Biochemist: A loop phenylalanine, close to a tryptophan, marks this site on the FAD-binding FR-type domain of the probable dihydroorotate dehydrogenase B (NAD(+)) electron transfer subunit from Methanothermobacter thermautotrophicus.

The target is: NVPEVLEIKRIVEESESVKTFIFSWDFRREVRPGQFVMVWDFRDEKPMSVSLIDPVRSEIGISIRRVGEFTDRVHGLSEGDLLGIRGPYGRGFEL

The starting antibody Fv is: VH: QVQLVQSGAEVKKPGASVKVSCKAFGYTFTDSAIHWVRQAPGQGLEWVGWIRPETGKTNYAQKFQGRVTMTRDTSISTAYMELSRLRSDDTAVYYCARYSTDEHGLAIWGQGTMVTVSS VL: DIQMTQSPSSVSASVGDRVTIACRASESVGMGLNWYQQRPGKAPQLLIYAAGYLQSGVPSRFSGSGSGTDFTLTINSLQPEDFATYYCQQIYRKRWTFGGGTKLEIK

Predicted starting complex, target first:
């Protein structure tokens, strides 16, 4: 698996401890609710749930709770910063 | 086809300002940041900053804070870089470049705009 | 800002040679490092992203390696079109920085 290095398109602050990071996504690559991606900050890689799937805008969102060193670093990022994304993985929810 | 087309060469005196344009073709302009990179004659590449066209948010290299302003006009898919209080060492080719998620970097570059600052 | 130092500043080599170009960051950038090729009079072109991933359409004789602070670009079996200047660039922090460049010249 080759990571895709994606530009953070938007950041939505859901709470003091949760942010949703929005990326452009080519929906020829299928994504289902309940699946996860591996989020890579060029040092460490952690699984994170896909929380937004918007085919109309060609976007996905990844919600990340601040719980430790990796997520602290990711929460410090801004629009235009880069993250590596691998996936999606997992079964997802059944249709 | 995806391309970036820049405005023509400029000759300026020290103390003046210059505004370089970068028009995007072949993709949705608001989807990707536009970066500006300069290269003085015979020298290496120097990152100036970026603008996110959807929001207008910018991020500038520390060296250019206070002298550079990046803007855009989404109705004509055009980004601008304005550099003020020009000095002779600002003489360079100024490139715009698009970050491409499919290509994982600055893969699409404009042709460059030569800016010459001389008294 | 993170300083990127390239070595050597220039190298002279023959077609068929193997060349290694080094890039050092002043602090860890993980694998957040790209390599570009710039031919005379042309805009730079991306070769390697994220330290070791080959950009689509780039010949397999190019490879990148390293993480943290020390990185290398290797060109196996140089071709005439490879005589150019090569730049590393960190993409780890918001204020991107380029290395000073390495000019590869025909011997």
């Amino acid at each position: 698996n080759v990571p895709e290095v994606l530009e953070i398109k938007r950041i939505v602050e859901e709470s003091e401890s949760v942010k949703t990071f929005i990326f452009s996504w080519d929906f020829r690559r299928e994504v289902r609710p309940g699946q996860f991606v591996m989020v890579w900050d060029f040092r460490d890689e952690k699984p994170m749930s896909v929380s937004l799937i918007d085919p109309v805008r060609s976007e996905i969102g990844i919600s990340i709770r601040r719980v430790g060193e990796f997520t602290d670093r990711v929460h410090g990022l801004s629009e235009g910063d880069l993250l590596g994304i691998r996936g999606p993985y997992g079964r997802g929810f059944e249709l | 086809q995806v391309q970036l087309v820049q405005s023509g060469a400029e000759v300026k005196k020290p103390g003046a300002s210059v505004k370089v344009s970068c028009k995007a073709f072949g993709y949705t302009f608001t989807d990707s940041a536009i970066h500006w990179v300069r290269q003085a004659p015979g020298q290496g590449l120097e990152w100036v900053g970026w603008i996110r066209p959807e929001t207008g948010k910018t991020n500038y290299a520390q060296k250019f804070q206070g002298r550079v302003t990046m803007t855009r006009d989404t109705s004509i898919s055009t980004a601008y870089m304005e550099l003020s209080r020009l000095r002779s060492d600002d003489t360079a080719v100024y490139y715009c470049a698009r970050y491409s998620t499919d290509e994982h970097g600055l893969a699409i570059w404009g042709q460059g705009t030569m800016v010459t600052v001389s008294s | 800002d993170i300083q990127m130092t390239q070595s050597p500043s220039s190298v002279s080599a023959s077609v068929g040679d193997r060349v290694t170009i080094a890039c050092r960051a002043s602090e860890s950038v993980g694998m957040g490092l790209n390599w570009y090729q710039q031919r005379p009079g042309k805009a730079p072109q991306l070769l390697i992203y994220a330290a070791g991933y080959l950009q689509s359409g780039v010949p397999s004789r190019f490879s990148g390696s390293g993480s943290g602070t020390d990185f290398t670009l290797t060109i196996n079996s140089l071709q005439p079109e490879d005589f150019a200047t090569y730049y590393c660039q960190q993409i780890y922090r918001k204020r991107w920085t380029f290395g000073g460049g390495t000019k590869l010249e025909i011997k």

Structural biologist: Every structure and outcome here is predicted, with no binding measurements behind it. Numbering runs sequentially along each chain. I call antibody residues heavy or light; all others are the target's.

Biochemist: What does heavy K57H+Y99R do?

Structural biologist: Heavy K57 forms a salt bridge with E79, while heavy Y99 hydrogen-bonds to the V5 backbone and lies against E7 and L82. The design scores about level with the parent sequence, which stays. Histidine only grazes E79, but arginine keeps the V5 bond and L82 contact, perhaps enough to stand in for tyrosine.

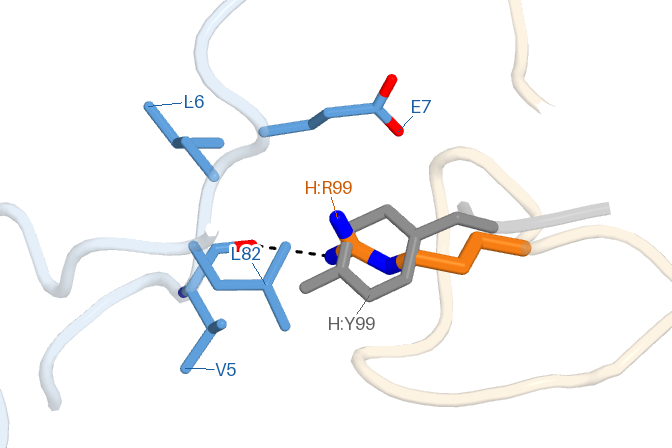
Heavy Y99R, with the old side chain gray, the new one orange, and target V5, L6, E7 and L82 blue. Here and below, any dashes link polar atoms that lie close in one sampled model; only those that persist from model to model count as bonds in the text.

Biochemist: And heavy R52K?

Structural biologist: The arginine pairs with E7, bonds to the K9 backbone and touches K9 and E79. Lysine comes out behind in the prediction. Only the E7 salt bridge survives, suggesting that charge alone cannot replace arginine's broad, hydrogen-bonding tip.

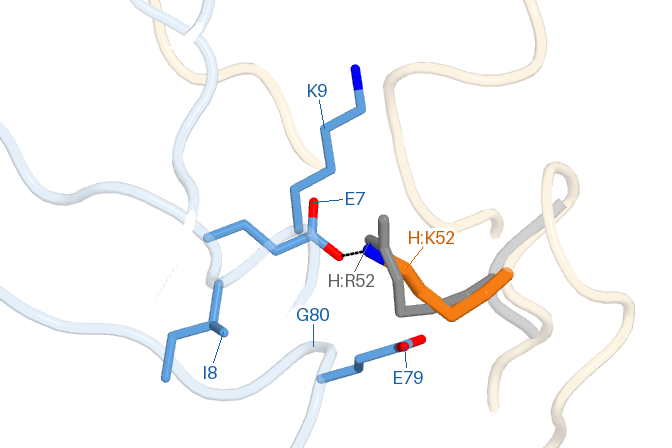
Heavy R52K beside target E7, K9 and E79.

Biochemist: What about light Y92I?

Structural biologist: The tyrosine rests on F42 and R43, hydrogen-bonding to the latter. The prediction hardly moves, and the mutation is not kept. Isoleucine retains only F42, so the R43 contacts look dispensable.

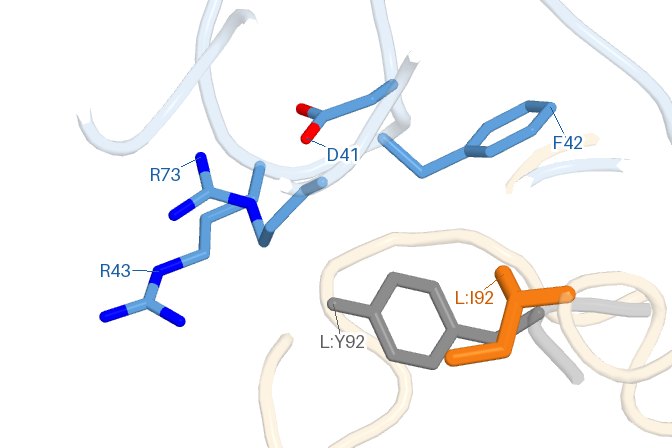
Light Y92I near target F42 and R43.

Biochemist: How does light G32I fare?

Structural biologist: The glycine just brushes F42. Isoleucine scores far below it, and the antibody has no reliable placement. There may be too little room for a branched side chain.

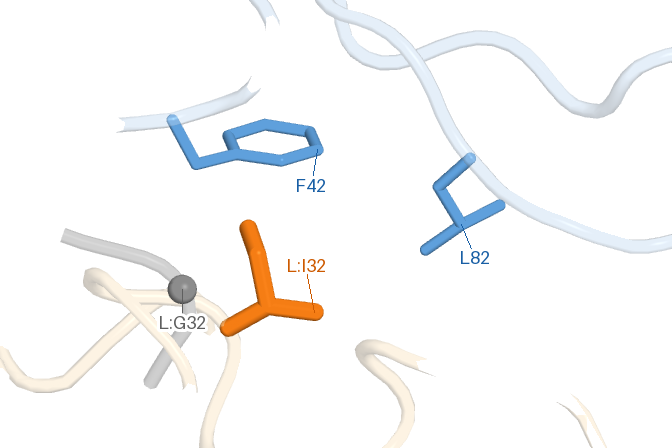
Light G32I with target F42 and L82.

Biochemist: What happens with heavy Y99Q?

Structural biologist: This tyrosine meets the V5 backbone, E7 and L82. The design greatly underperforms in silico, with no dependable pose. Since arginine is tolerated alongside heavy K57H, reach and a broad, flat group may matter more than aromaticity.

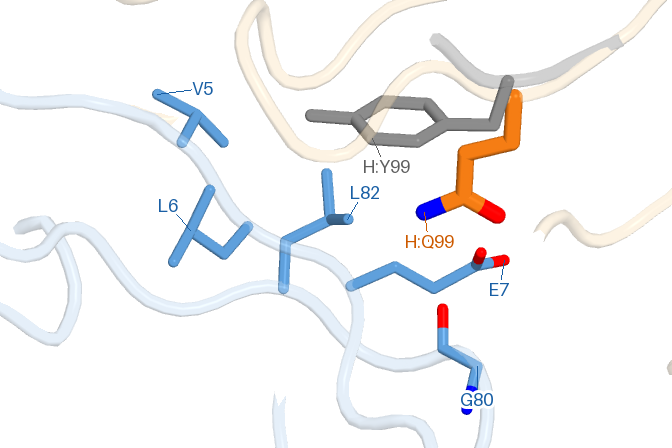
Heavy Y99Q laid onto the parent's pose, near target V5, E7 and L82.

Biochemist: And heavy S32Y+H104F with light G30N+Y53F?

Structural biologist: Heavy S32 skims E7, and heavy H104 touches E4 and bonds to the V5 backbone. Light G30 grazes F42 and R43, while light Y53 covers V2 and P3. The combination comes out far behind. Its pose is uncertain, and no single mutation can be blamed.

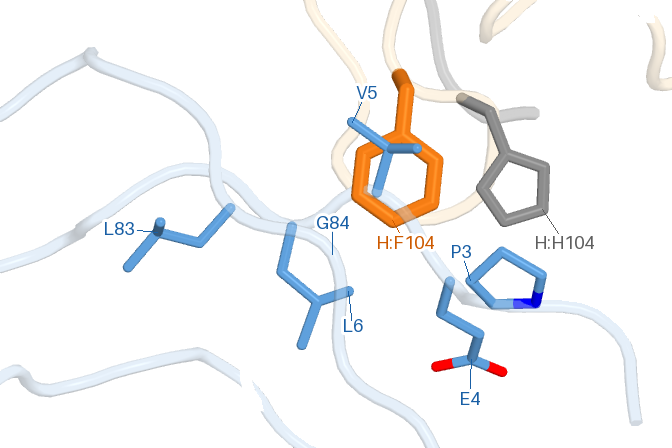
Heavy H104F overlaid on the parent's pose, beside target P3, E4 and V5.

Biochemist: What does heavy H104L do alone?

Structural biologist: It replaces that histidine against E4 and V5. The modelled interface deteriorates sharply, leaving no trustworthy arrangement. Leucine's side chain cannot hydrogen-bond, which plausibly suits this strand's exposed backbone poorly.

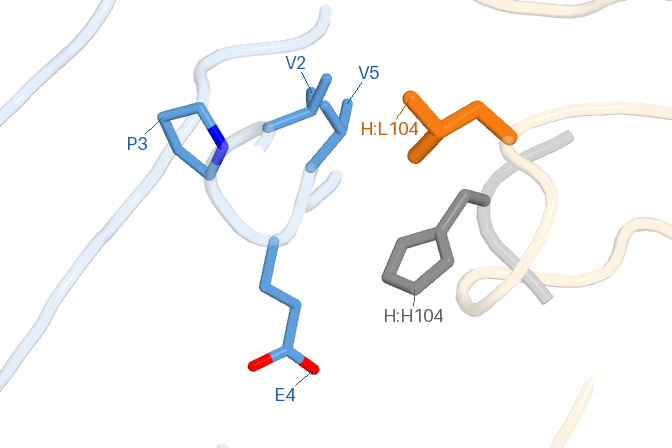
Heavy H104L alongside target P3, E4 and V5.

Biochemist: And light Y53R?

Structural biologist: The ring lies over V2 and P3. Arginine scores far below it, without a convincing pose. Those nonpolar residues probably prefer an aromatic face to a flexible, charged neighbour.

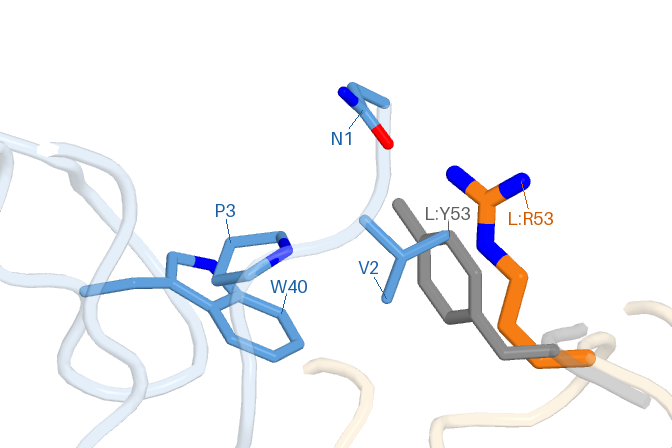
Light Y53R near target V2, P3 and W40.

Biochemist: What about light Y49I, in the framework?

Structural biologist: That tyrosine leans on V5. The design falls far behind in the prediction and cannot be placed with confidence. Isoleucine may fail to reach V5 or to support nearby antibody loops.

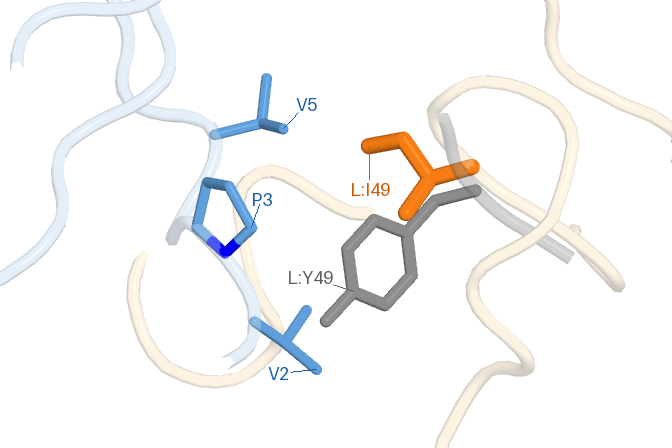
Light Y49I with target V2, P3 and V5.

Biochemist: How does light G32M compare?

Structural biologist: Again, the glycine only skims F42. Methionine underperforms badly in silico. It contacts F42, but heavy D31 and heavy E54 lose their salt bridges to K9 and R57, and heavy W50 leaves E79. Bulk here may shift the whole antibody.

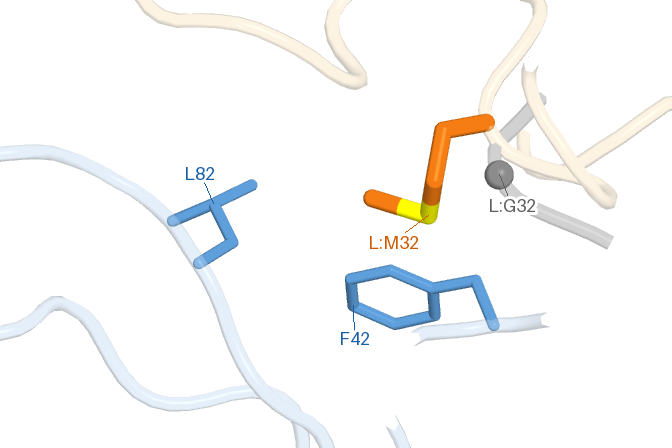
Light G32M beside target F42 and L82.

Biochemist: What does heavy A33L change?

Structural biologist: The alanine hydrogen-bonds to E7 through its backbone. The modelled interface improves, and this becomes the parent sequence. Leucine rests against E7 and heavy R52 gains a bond to the I8 backbone, although heavy D31 loses K9 and heavy Y99 loses E7. Filling space beside E7 probably outweighs those losses.

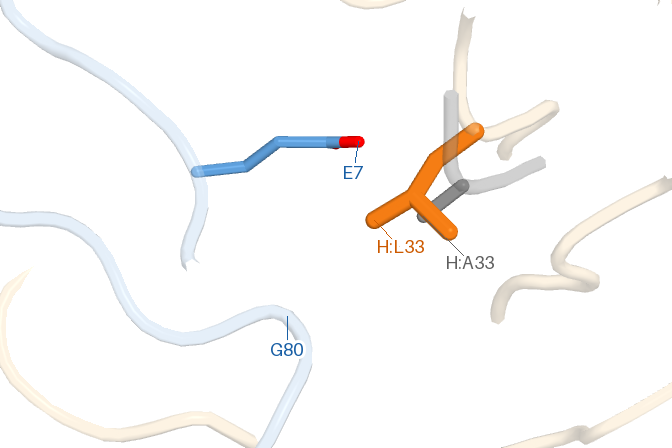
Heavy A33L near target E7 and G80.

Biochemist: And light G32A on that background?

Structural biologist: Glycine still makes only glancing contact with F42. Alanine scores about the same and is not adopted. It meets F42 while light Y92 loses that contact. The position apparently accommodates a methyl group but little more.

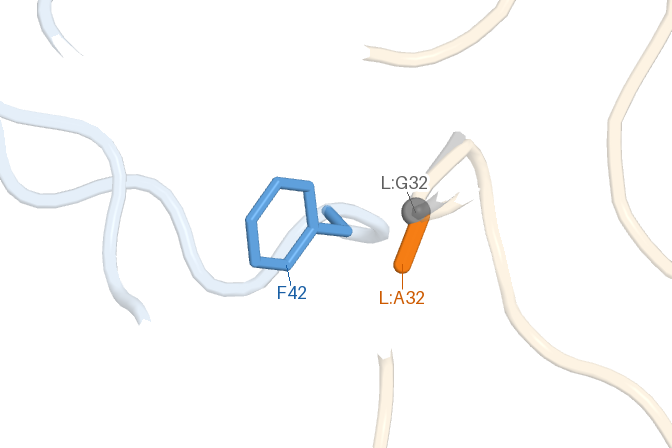
Light G32A next to target F42.

Biochemist: What about light M31L?

Structural biologist: Methionine sits against W40 and shares a backbone-to-backbone hydrogen bond with F42. Leucine scores below the parent sequence. Both interactions persist, though light Y53 loses a contact with W40. Methionine's flexibility may help, but the contacts do not clearly explain the result.

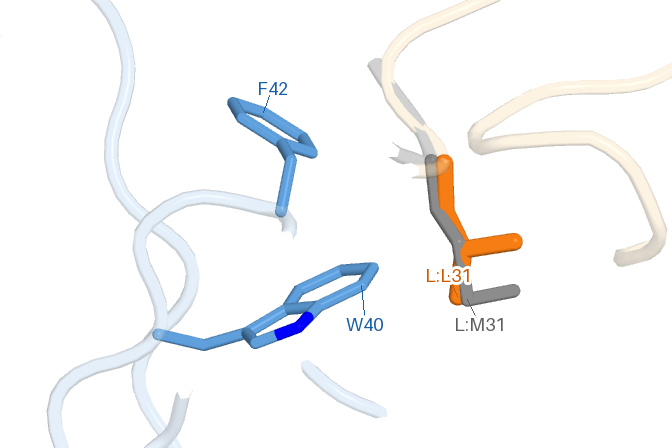
Light M31L with target W40 and F42.

Biochemist: How does heavy Y99T+T101V with light G32N+Y53I do?

Structural biologist: Heavy Y99 engages V5 and L82, heavy T101 touches L6, light G32 brushes F42, and light Y53 covers V2, P3 and W40. The modelled interface deteriorates severely, with no credible pose. Three of these positions are already sensitive to single mutations, so the cause could be shared.

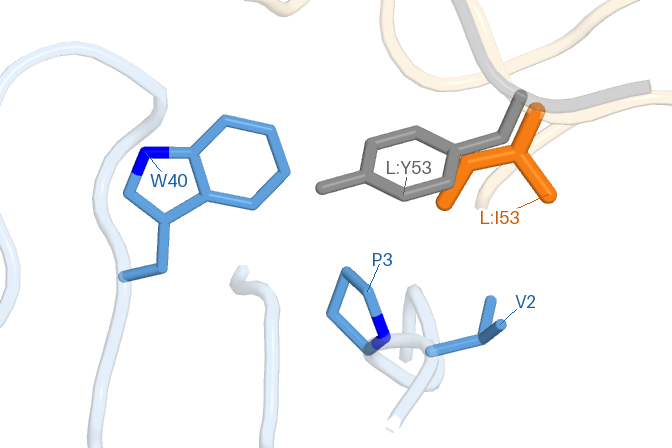
Light Y53I superimposed on the parent's pose, near target V2, P3 and W40.

Biochemist: And heavy T101K with light S28G?

Structural biologist: The threonine contacts L6, and the serine scarcely reaches R43. The prediction is essentially a tie, so neither mutation is kept. Lysine spans L6 and S24, and the glycine backbone bonds to R43. Extra contacts evidently need not bring a gain.

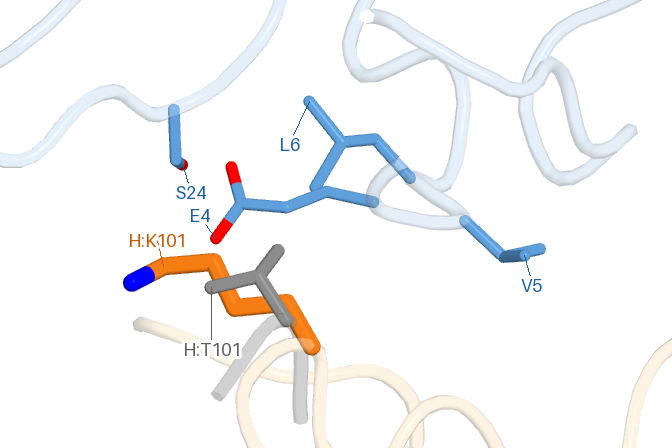
Heavy T101K beside target L6 and S24.

Biochemist: What about heavy T101D with light K94S?

Structural biologist: The threonine lies against L6, and the lysine hydrogen-bonds to S78. This design outperforms the parent sequence in silico and replaces it. Aspartate keeps L6 and bonds to the E7 backbone, while serine bonds to D81. Heavy Y99 regains E7, and heavy D102 no longer sits close to the like-charged D26. Added hydrogen bonding and less repulsion could both help, but neither mutation is isolated.

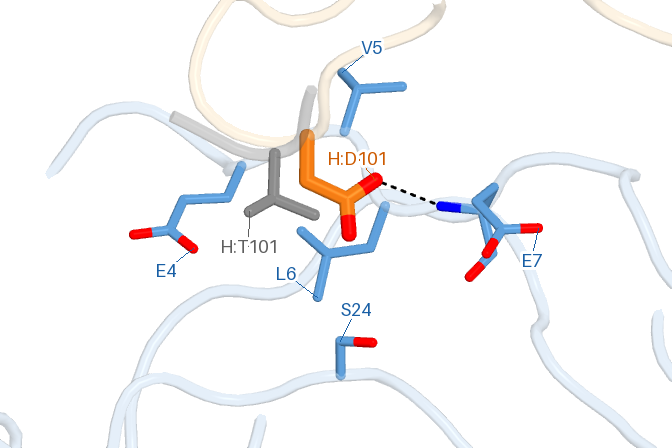
Heavy T101D near target L6, E7 and S24.

Biochemist: And heavy K57N+E103Y with light V29I+R95P?

Structural biologist: Heavy K57 pairs with E79 and light V29 grazes F42; heavy E103 and light R95 make no persistent target contact. The design comes out ahead in the prediction and is kept. Asparagine hydrogen-bonds to E79, isoleucine brushes F42 and R43, and the other two still lack lasting contacts. Heavy R52 gains a bond to the K9 backbone, while light S94 loses its D81 bonds. Subtle loop reshaping might contribute, but the credit cannot be divided.

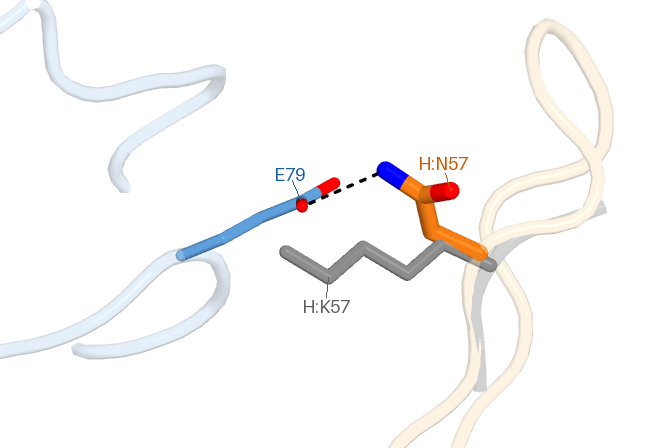
Heavy K57N with target E79.

Biochemist: Which design is best overall?

Structural biologist: That one, carrying heavy A33L+K57N+T101D+E103Y and light V29I+K94S+R95P. It scores far above the start, with a confidently predicted interface.

Its sequence is: VH: QVQLVQSGAEVKKPGASVKVSCKAFGYTFTDSLIHWVRQAPGQGLEWVGWIRPETGNTNYAQKFQGRVTMTRDTSISTAYMELSRLRSDDTAVYYCARYSDDYHGLAIWGQGTMVTVSS VL: DIQMTQSPSSVSASVGDRVTIACRASESIGMGLNWYQQRPGKAPQLLIYAAGYLQSGVPSRFSGSGSGTDFTLTINSLQPEDFATYYCQQIYRSPWTFGGGTKLEIK

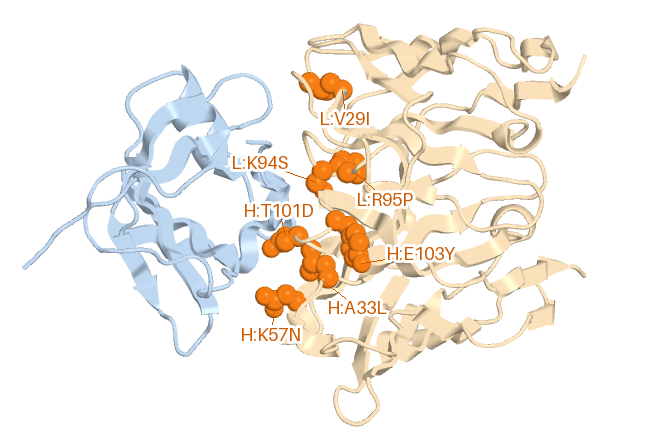
The final complex, with the target pale blue, the antibody pale orange, and side chains that differ from the start as orange spheres.

Biochemist: So what does this target want from a binder?

Structural biologist: The predictions favor hydrogen bonds to the backbone from V5 to K9, supplied by heavy Y99, heavy H104, heavy D101 and heavy R52. That arginine also pairs with E7 and E79, while heavy E54 pairs with K9. Leucine at heavy 33 fills space beside E7, and a neutral polar residue can serve at heavy 57.

On the nonpolar side, they favor the rings of light Y49 and light Y53 over V5, V2 and P3, light M31 against W40, and hydrophobic cover for F42 and L82 from light I91, light Y92 and light W96.

They disfavor anything bulkier than alanine at light 32, lysine at heavy 52, glutamine at heavy 99, and leucine at heavy 104 or light 31. Trading the ring for isoleucine at light 49 or arginine at light 53 is likewise predicted to be costly.